Sequence variants of a minibinder for a molybdenum cofactor guanylyltransferase

The difficulty with this site is that nonpolar side chains lie among acidic and basic ones, across a mixture of helices and loops. A binder has to cover that surface while compensating for the water it strips from polar groups. The target is a probable molybdenum cofactor guanylyltransferase from Cytophagales, and the binder is a 67-residue protein that meets it with two helices. All structures and outcomes here are computed from predicted interfaces, and none is measured.

Target sequence: MINTTPYGLILTGGQSTRMGTNKSLLNYNGTPQREYLFKLLSKCCSGVFTSCREDQEVPQSLNPLTDYYNFPGPINGILSAFQAHPKESWLILAVDMPFVDEKALQFLLSHRDKRKLATCFMHSPAKFPEPLLTLWEPAAHAPLLAFAQAGNMSARAFLAQANIQTVEPYDKKILLNINYPEDMDSLL

Starting binder: NEEELERQMDIVMGDIRFYEAFLDMGVPTDPEGRRRLSEKIRELKRRFLRLYAALIAEERARDARNQ

Each variant is made from the working design, the best one so far, and compared with it.

The first variant combines R42→S and L49→F in helix 2. Binder R42 rests on target Y180 and pairs with E182 and D183, while binder L49 meets target F99, D183 and M184. Edited this way, the binder is predicted to bind less strongly. F49 reaches additional target residues, including L176, I178 and L187, but S42 keeps only Y180. The lost salt bridges may outweigh the added packing, although the two effects cannot be separated.

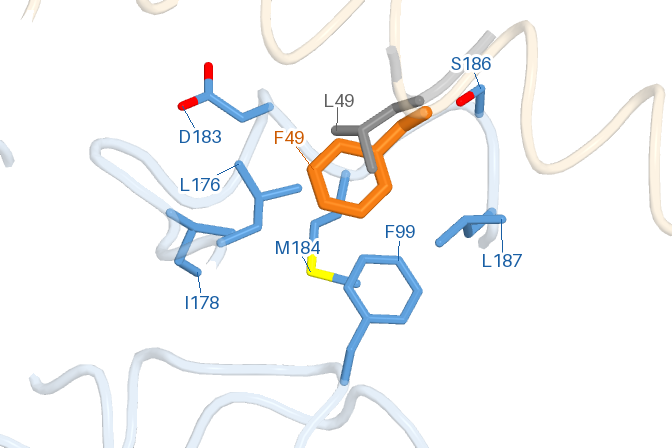
L49→F among target F99, L176, M184 and L187, with the old side chain gray, the new one orange and target residues blue. Here and below, any dashes link polar atoms that lie close in one sampled model; a bond that most other predictions lack is treated as absent in the text.

Next, F48→R replaces a helix 2 ring that lies against target K173 and L176. The change decreases predicted affinity, and no reliable pose emerges. Arginine probably makes a poor cover for the leucine and brings positive charge close to the lysine.

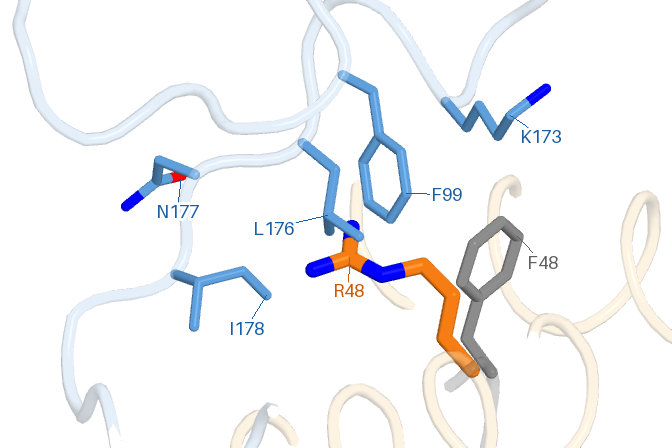
F48→R laid onto the earlier pose, near target F99, K173 and L176.

In helix 1, R17→K comes with M25→V. Binder R17 touches target H123 and L175 and hydrogen-bonds to the L175 backbone, while M25 has no consistent partner. The pair renders the binder far more potent in the prediction, and this becomes the working design. K17 keeps the backbone bond and adds a salt bridge to target E130 and a hydrogen bond to N177, despite the like charge of R156 nearby. V25 only grazes target S154 and A157. The lysine's network is a plausible explanation, but this variant does not isolate it.

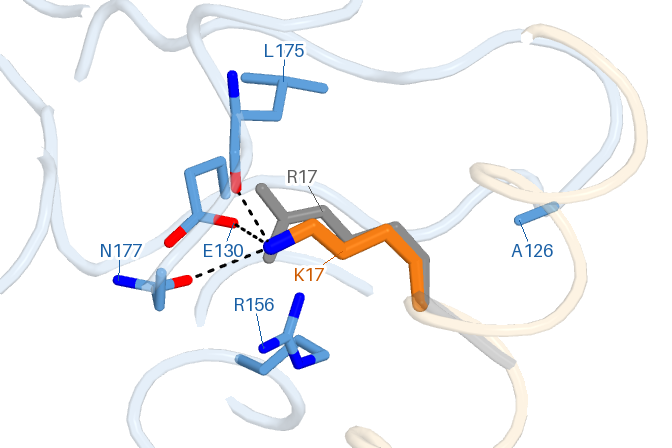
R17→K, with the old binder laid onto the new pose, near target E130, R156, L175 and N177.

R46→F and L49→M alter successive turns of helix 2, where R46 forms a salt bridge with target D183 and L49 now contacts target F99, L176 and M184. These mutations compromise predicted affinity. F46 lies against target D183, S186 and L187 without the charge pairing, M49 trades M184 for L187, and binder Y52 loses its contact with L187. The new packing apparently fails to repay those losses.

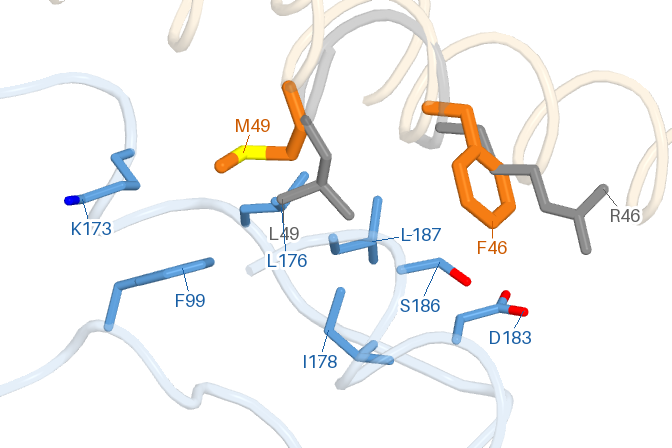
R46→F and L49→M beside target F99, L176, D183 and L187.

E20→D shortens a helix 1 acid that pairs with target R156. With this mutation, the binder is expected to bind about as strongly, and the working design keeps E20. Aspartate makes the same salt bridge, which suggests some latitude in side-chain length.

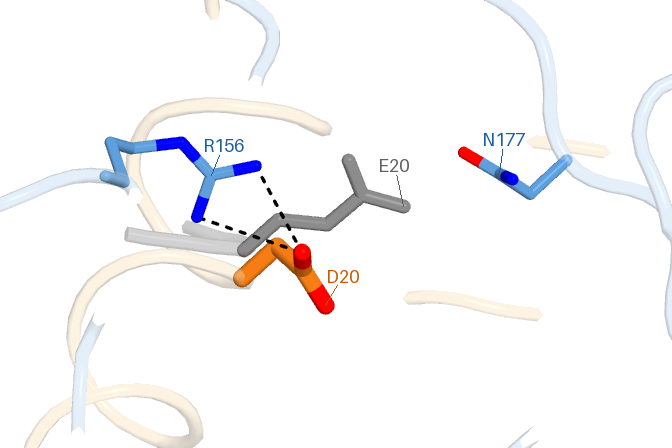
E20→D beside target R156 and N177.

D24→G and Y52→K involve both helices. Binder D24 pairs with target R156, and binder Y52 lies against target K173 and L187. Together the changes sharply decrease computed affinity and leave the binder's placement uncertain. Glycine removes a charge partner and may loosen helix 1, while lysine would face another lysine. Either could be responsible.

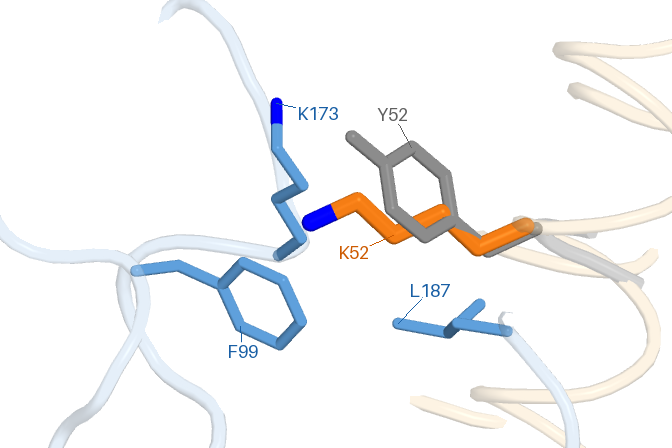
Y52→K laid onto the earlier pose, near target F99, K173 and L187.

K45→E reverses the charge of a helix 2 residue that runs along target L176 and N177 and hydrogen-bonds to the N177 backbone. It is predicted to render the binder far less potent, with no dependable pose. The likely reason is that glutamate cannot donate a hydrogen bond to a backbone carbonyl as lysine can.

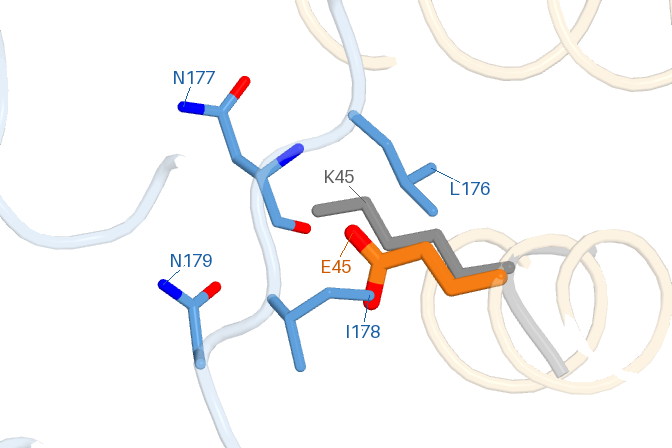
K45→E laid onto the earlier pose, beside target L176, N177, I178 and N179.

R42→E reverses another charge, that of the arginine which rests on target Y180 and bridges to E182 and D183. The mutation severely compromises modelled affinity. The complex is too uncertain to read contacts from, but an acid facing two acids would presumably turn attraction into repulsion.

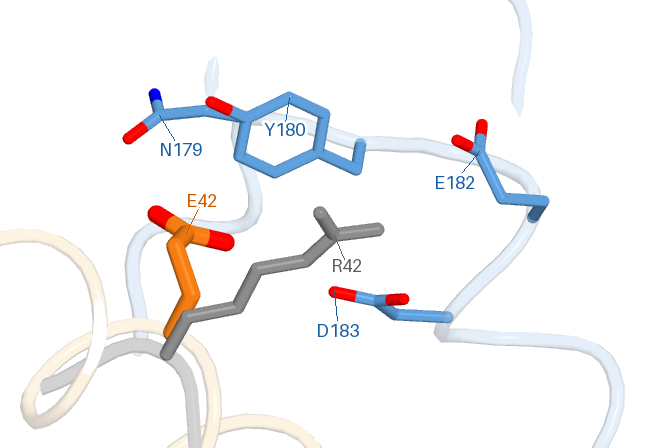
R42→E laid onto the earlier pose, near target Y180, E182 and D183.

D10→E is paired with F48→E. In helix 1, D10 has a backbone hydrogen bond with target H123 and a salt bridge to K172, while binder F48 covers target K172, K173 and L176. So edited, the binder is predicted to bind much less strongly. The pose shifts: E10 moves to target P125 and A126, E48 retains only L176, and binder K17 and A21 lose target L175 and F128, respectively. Putting a charge in place of the ring may drive this, though D10→E could contribute.

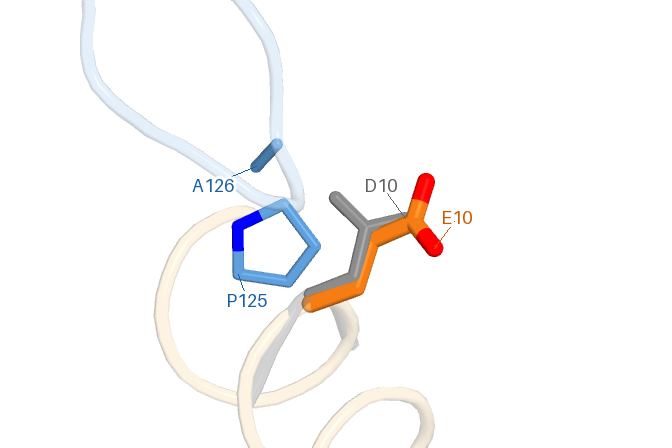
D10→E, with the old binder laid onto the new pose, near target P125 and A126.

R46→K and Y52→R change the partner of target D183 and the ring lying against target K173 and L187. The combination greatly decreases predicted affinity and yields no trustworthy pose. Since K46 preserves the charge, suspicion falls on placing a cation near K173, but neither mutation is tested alone.

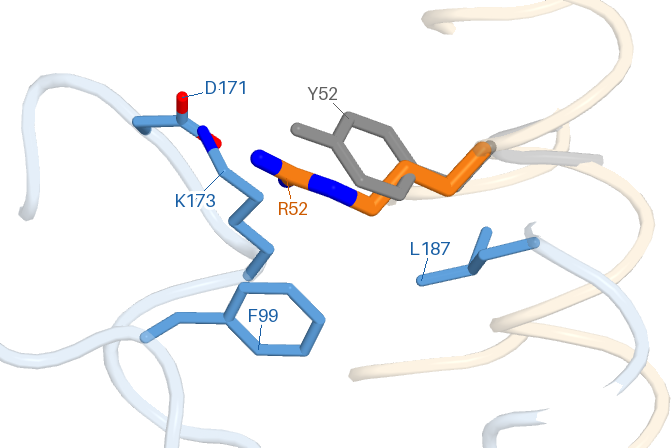
Y52→R laid onto the earlier pose, near target F99, D171, K173 and L187.

Back in helix 1, F18→R accompanies E20→D. Binder F18 just brushes target F128, and E20 pairs with target R156. The two leave the binder about equally potent in the prediction, and neither is kept. Binder R18 settles against F128, D20 only skims target R156 and N177, and binder K45 gains contact with target I178. Small gains and losses may cancel.

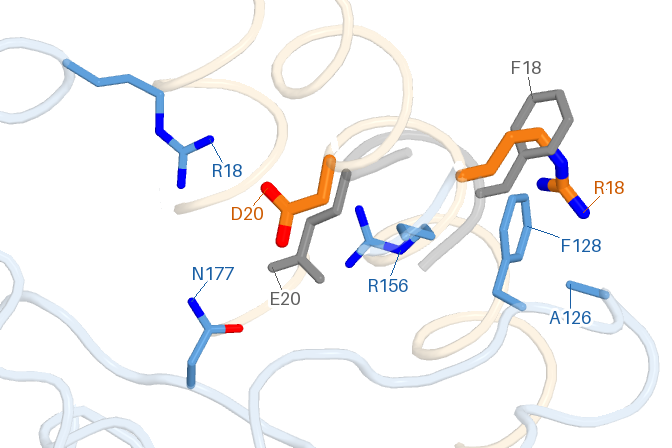
Binder mutations F18→R and E20→D near target A126, F128, R156 and N177.

Y52→L puts a smaller, aliphatic residue where tyrosine meets target K173 and L187. The mutation boosts predicted affinity and joins the working design. L52 keeps both contacts and adds target F99. A branched side chain without a hydroxyl probably fits this largely nonpolar corner more snugly.

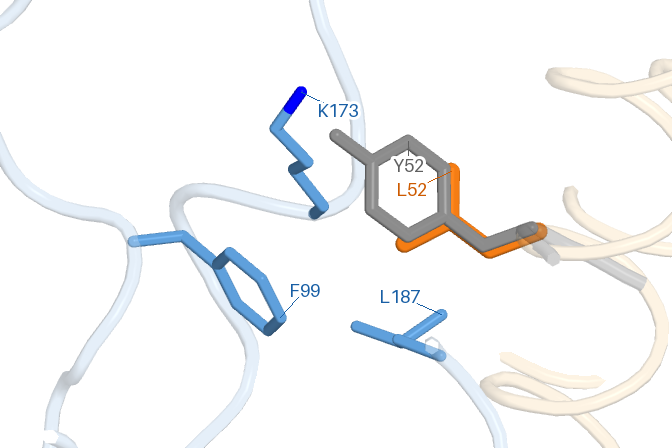
Y52→L among target F99, K173 and L187.

E20→F and L52→A then replace the acid paired with target R156 and the leucine that contacts target F99, K173 and L187. With both mutations, the binder is expected to bind far less strongly, and it cannot be placed with confidence. Phenylalanine cannot form the salt bridge, and alanine is probably too short to fill the leucine's space.

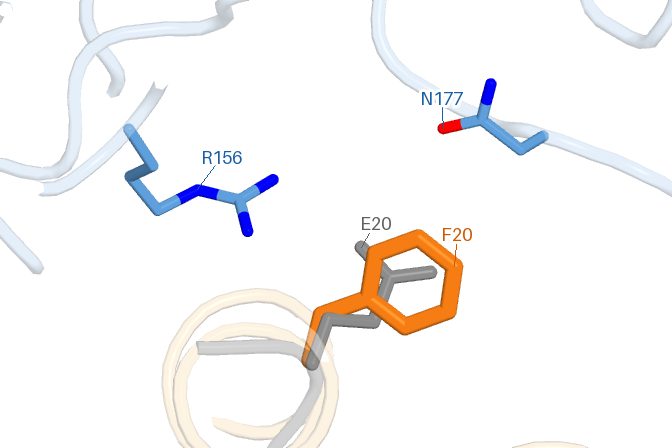
E20→F laid onto the earlier pose, beside target R156 and N177.

R42→M comes with L52→F. The arginine engages target Y180, E182 and D183, and the leucine sits among target F99, K173 and L187. These changes decrease computed affinity by a large margin, again without a settled pose. Methionine gives up the salt bridges, and a rigid ring may fit less well than leucine, as tyrosine seemed to. How the loss divides is unclear.

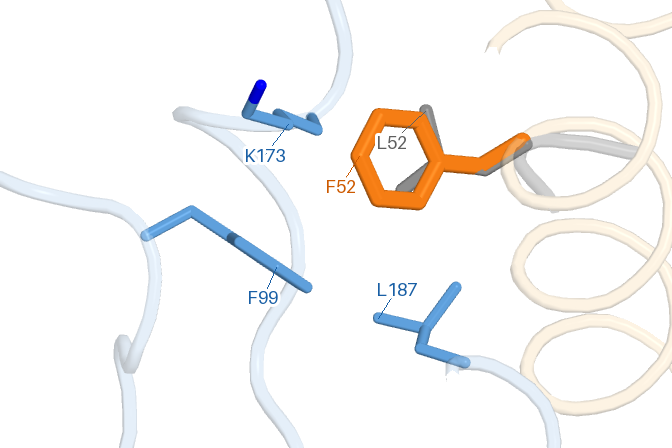
L52→F laid onto the earlier pose, near target F99, K173 and L187.

V25→H and R42→Y replace a valine that grazes target S154 and that same arginine beside target Y180, E182 and D183. The modelled binder is about as potent as the working design, which stays unchanged. H25 contacts target A157, while Y42 lies against Y180 and D183 and hydrogen-bonds to D183. Elsewhere, helix 1 gains some packing and helix 2 loses some. The salt bridges at position 42 thus seem replaceable, at least in this combination.

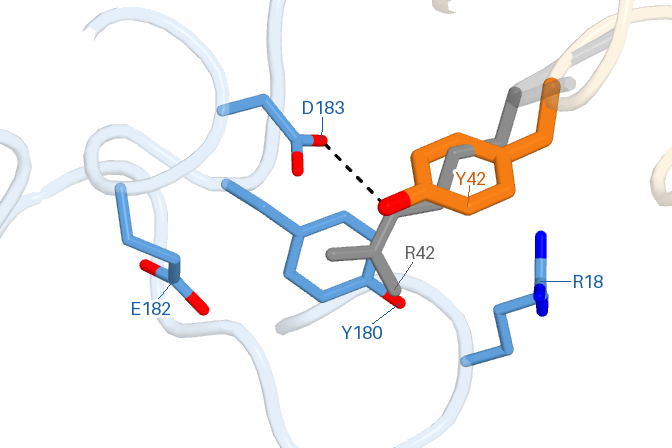
R42→Y beside target Y180, E182 and D183.

K17→F is combined with A53→V. Binder K17 touches target F128 and bonds to E130, N177 and the L175 backbone, whereas A53 in helix 2 scarcely reaches target S186 and L187. The mutations compromise predicted affinity. V53 makes fuller contact with both its neighbours, but F17 touches only target H123, and the bonds from binder D10 to H123 and from E20 to target R156 disappear. Losing the polar network probably costs more than valine returns.

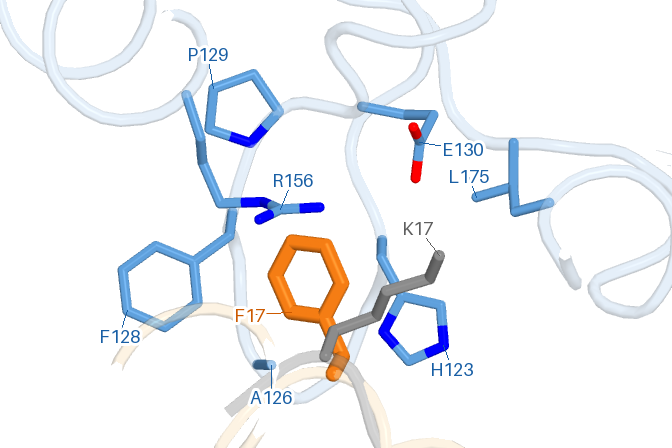
K17→F near target H123, F128, E130 and L175.

F22→L changes a helix 1 residue with no persistent target contact. With this mutation, the binder is predicted to bind about as strongly, so the working design stands. L22 likewise finds no steady partner, which fits the outcome. Binder K17 loses its hydrogen bond to target N177 at no evident cost.

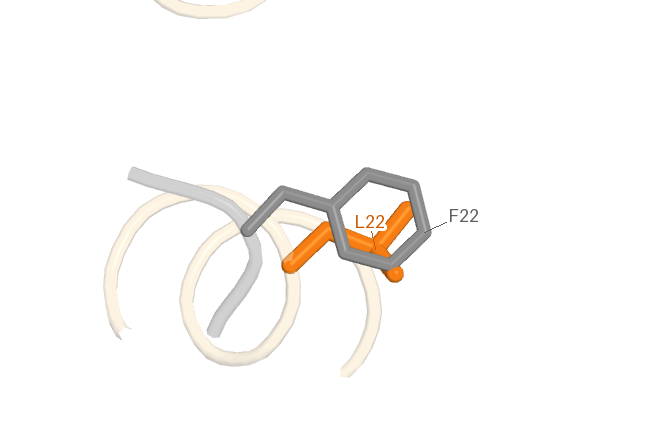
F22→L, with no target residue close enough to be drawn.

F22→L also appears together with V25→M, which restores the starting methionine. F22 has no regular partner, and V25 lightly touches target S154. The double change increases predicted affinity and is carried forward. L22 still makes no steady contact, but M25 now lies against target F128 and A157. Binder K17 and F18 gain target A126 and K127, respectively, and E20 exchanges its R156 salt bridge for a hydrogen bond to target N177. Since F22→L alone changes little, methionine's longer reach probably supplies the gain, at least alongside L22. That also hints that K17 accounts for the earlier improvement.

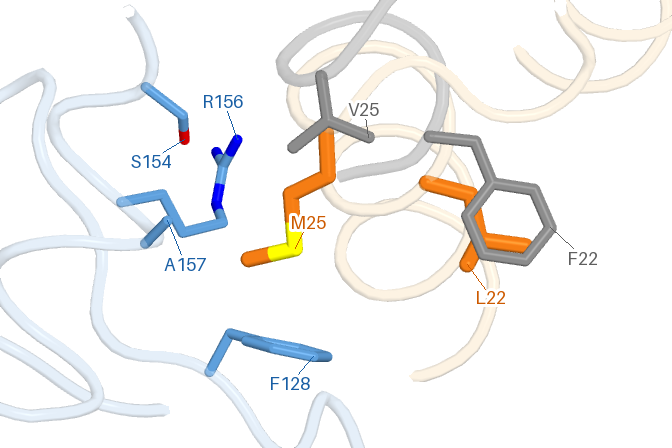
V25→M and F22→L with target F128, S154, R156 and A157.

This variant is the best overall. It differs from the start by R17→K, F22→L and Y52→L, and is predicted to bind far more strongly, through a confidently modelled interface.

Final binder: NEEELERQMDIVMGDIKFYEALLDMGVPTDPEGRRRLSEKIRELKRRFLRLLAALIAEERARDARNQ

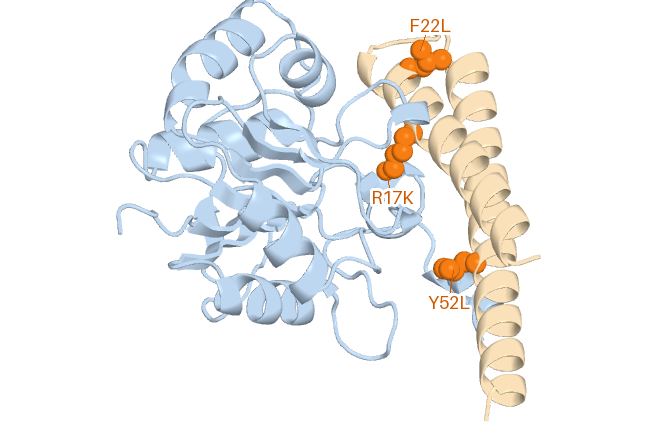
The whole final complex, with the target pale blue, the binder pale orange and side chains that differ from the start as orange spheres.

The predictions favor a nonpolar patch on helix 2, with F48, L49 and L52 together covering target F99, K173, L176, M184 and L187. Leucine suits position 52 better than tyrosine. Beside that patch they favor a hydrogen-bond donor at 45 for the target's N177 backbone, and arginines at 42 and 46 facing the acidic pair E182 and D183, although tyrosine at 42 is tolerated alongside H25.

On helix 1, they favor lysine at 17 to link target E130, L175 and N177, and, in the final context, methionine at 25 to reach target F128 and A157. Acids at 10 and 24 pair with target K172 and R156, and either acid serves at 20. The clearest things to avoid are glutamate at 42 or 45 and arginine at 48. On the less certain evidence of paired mutations, the predictions also disfavor an acid at 48, a basic or very small residue at 52, and an aromatic ring in place of K17.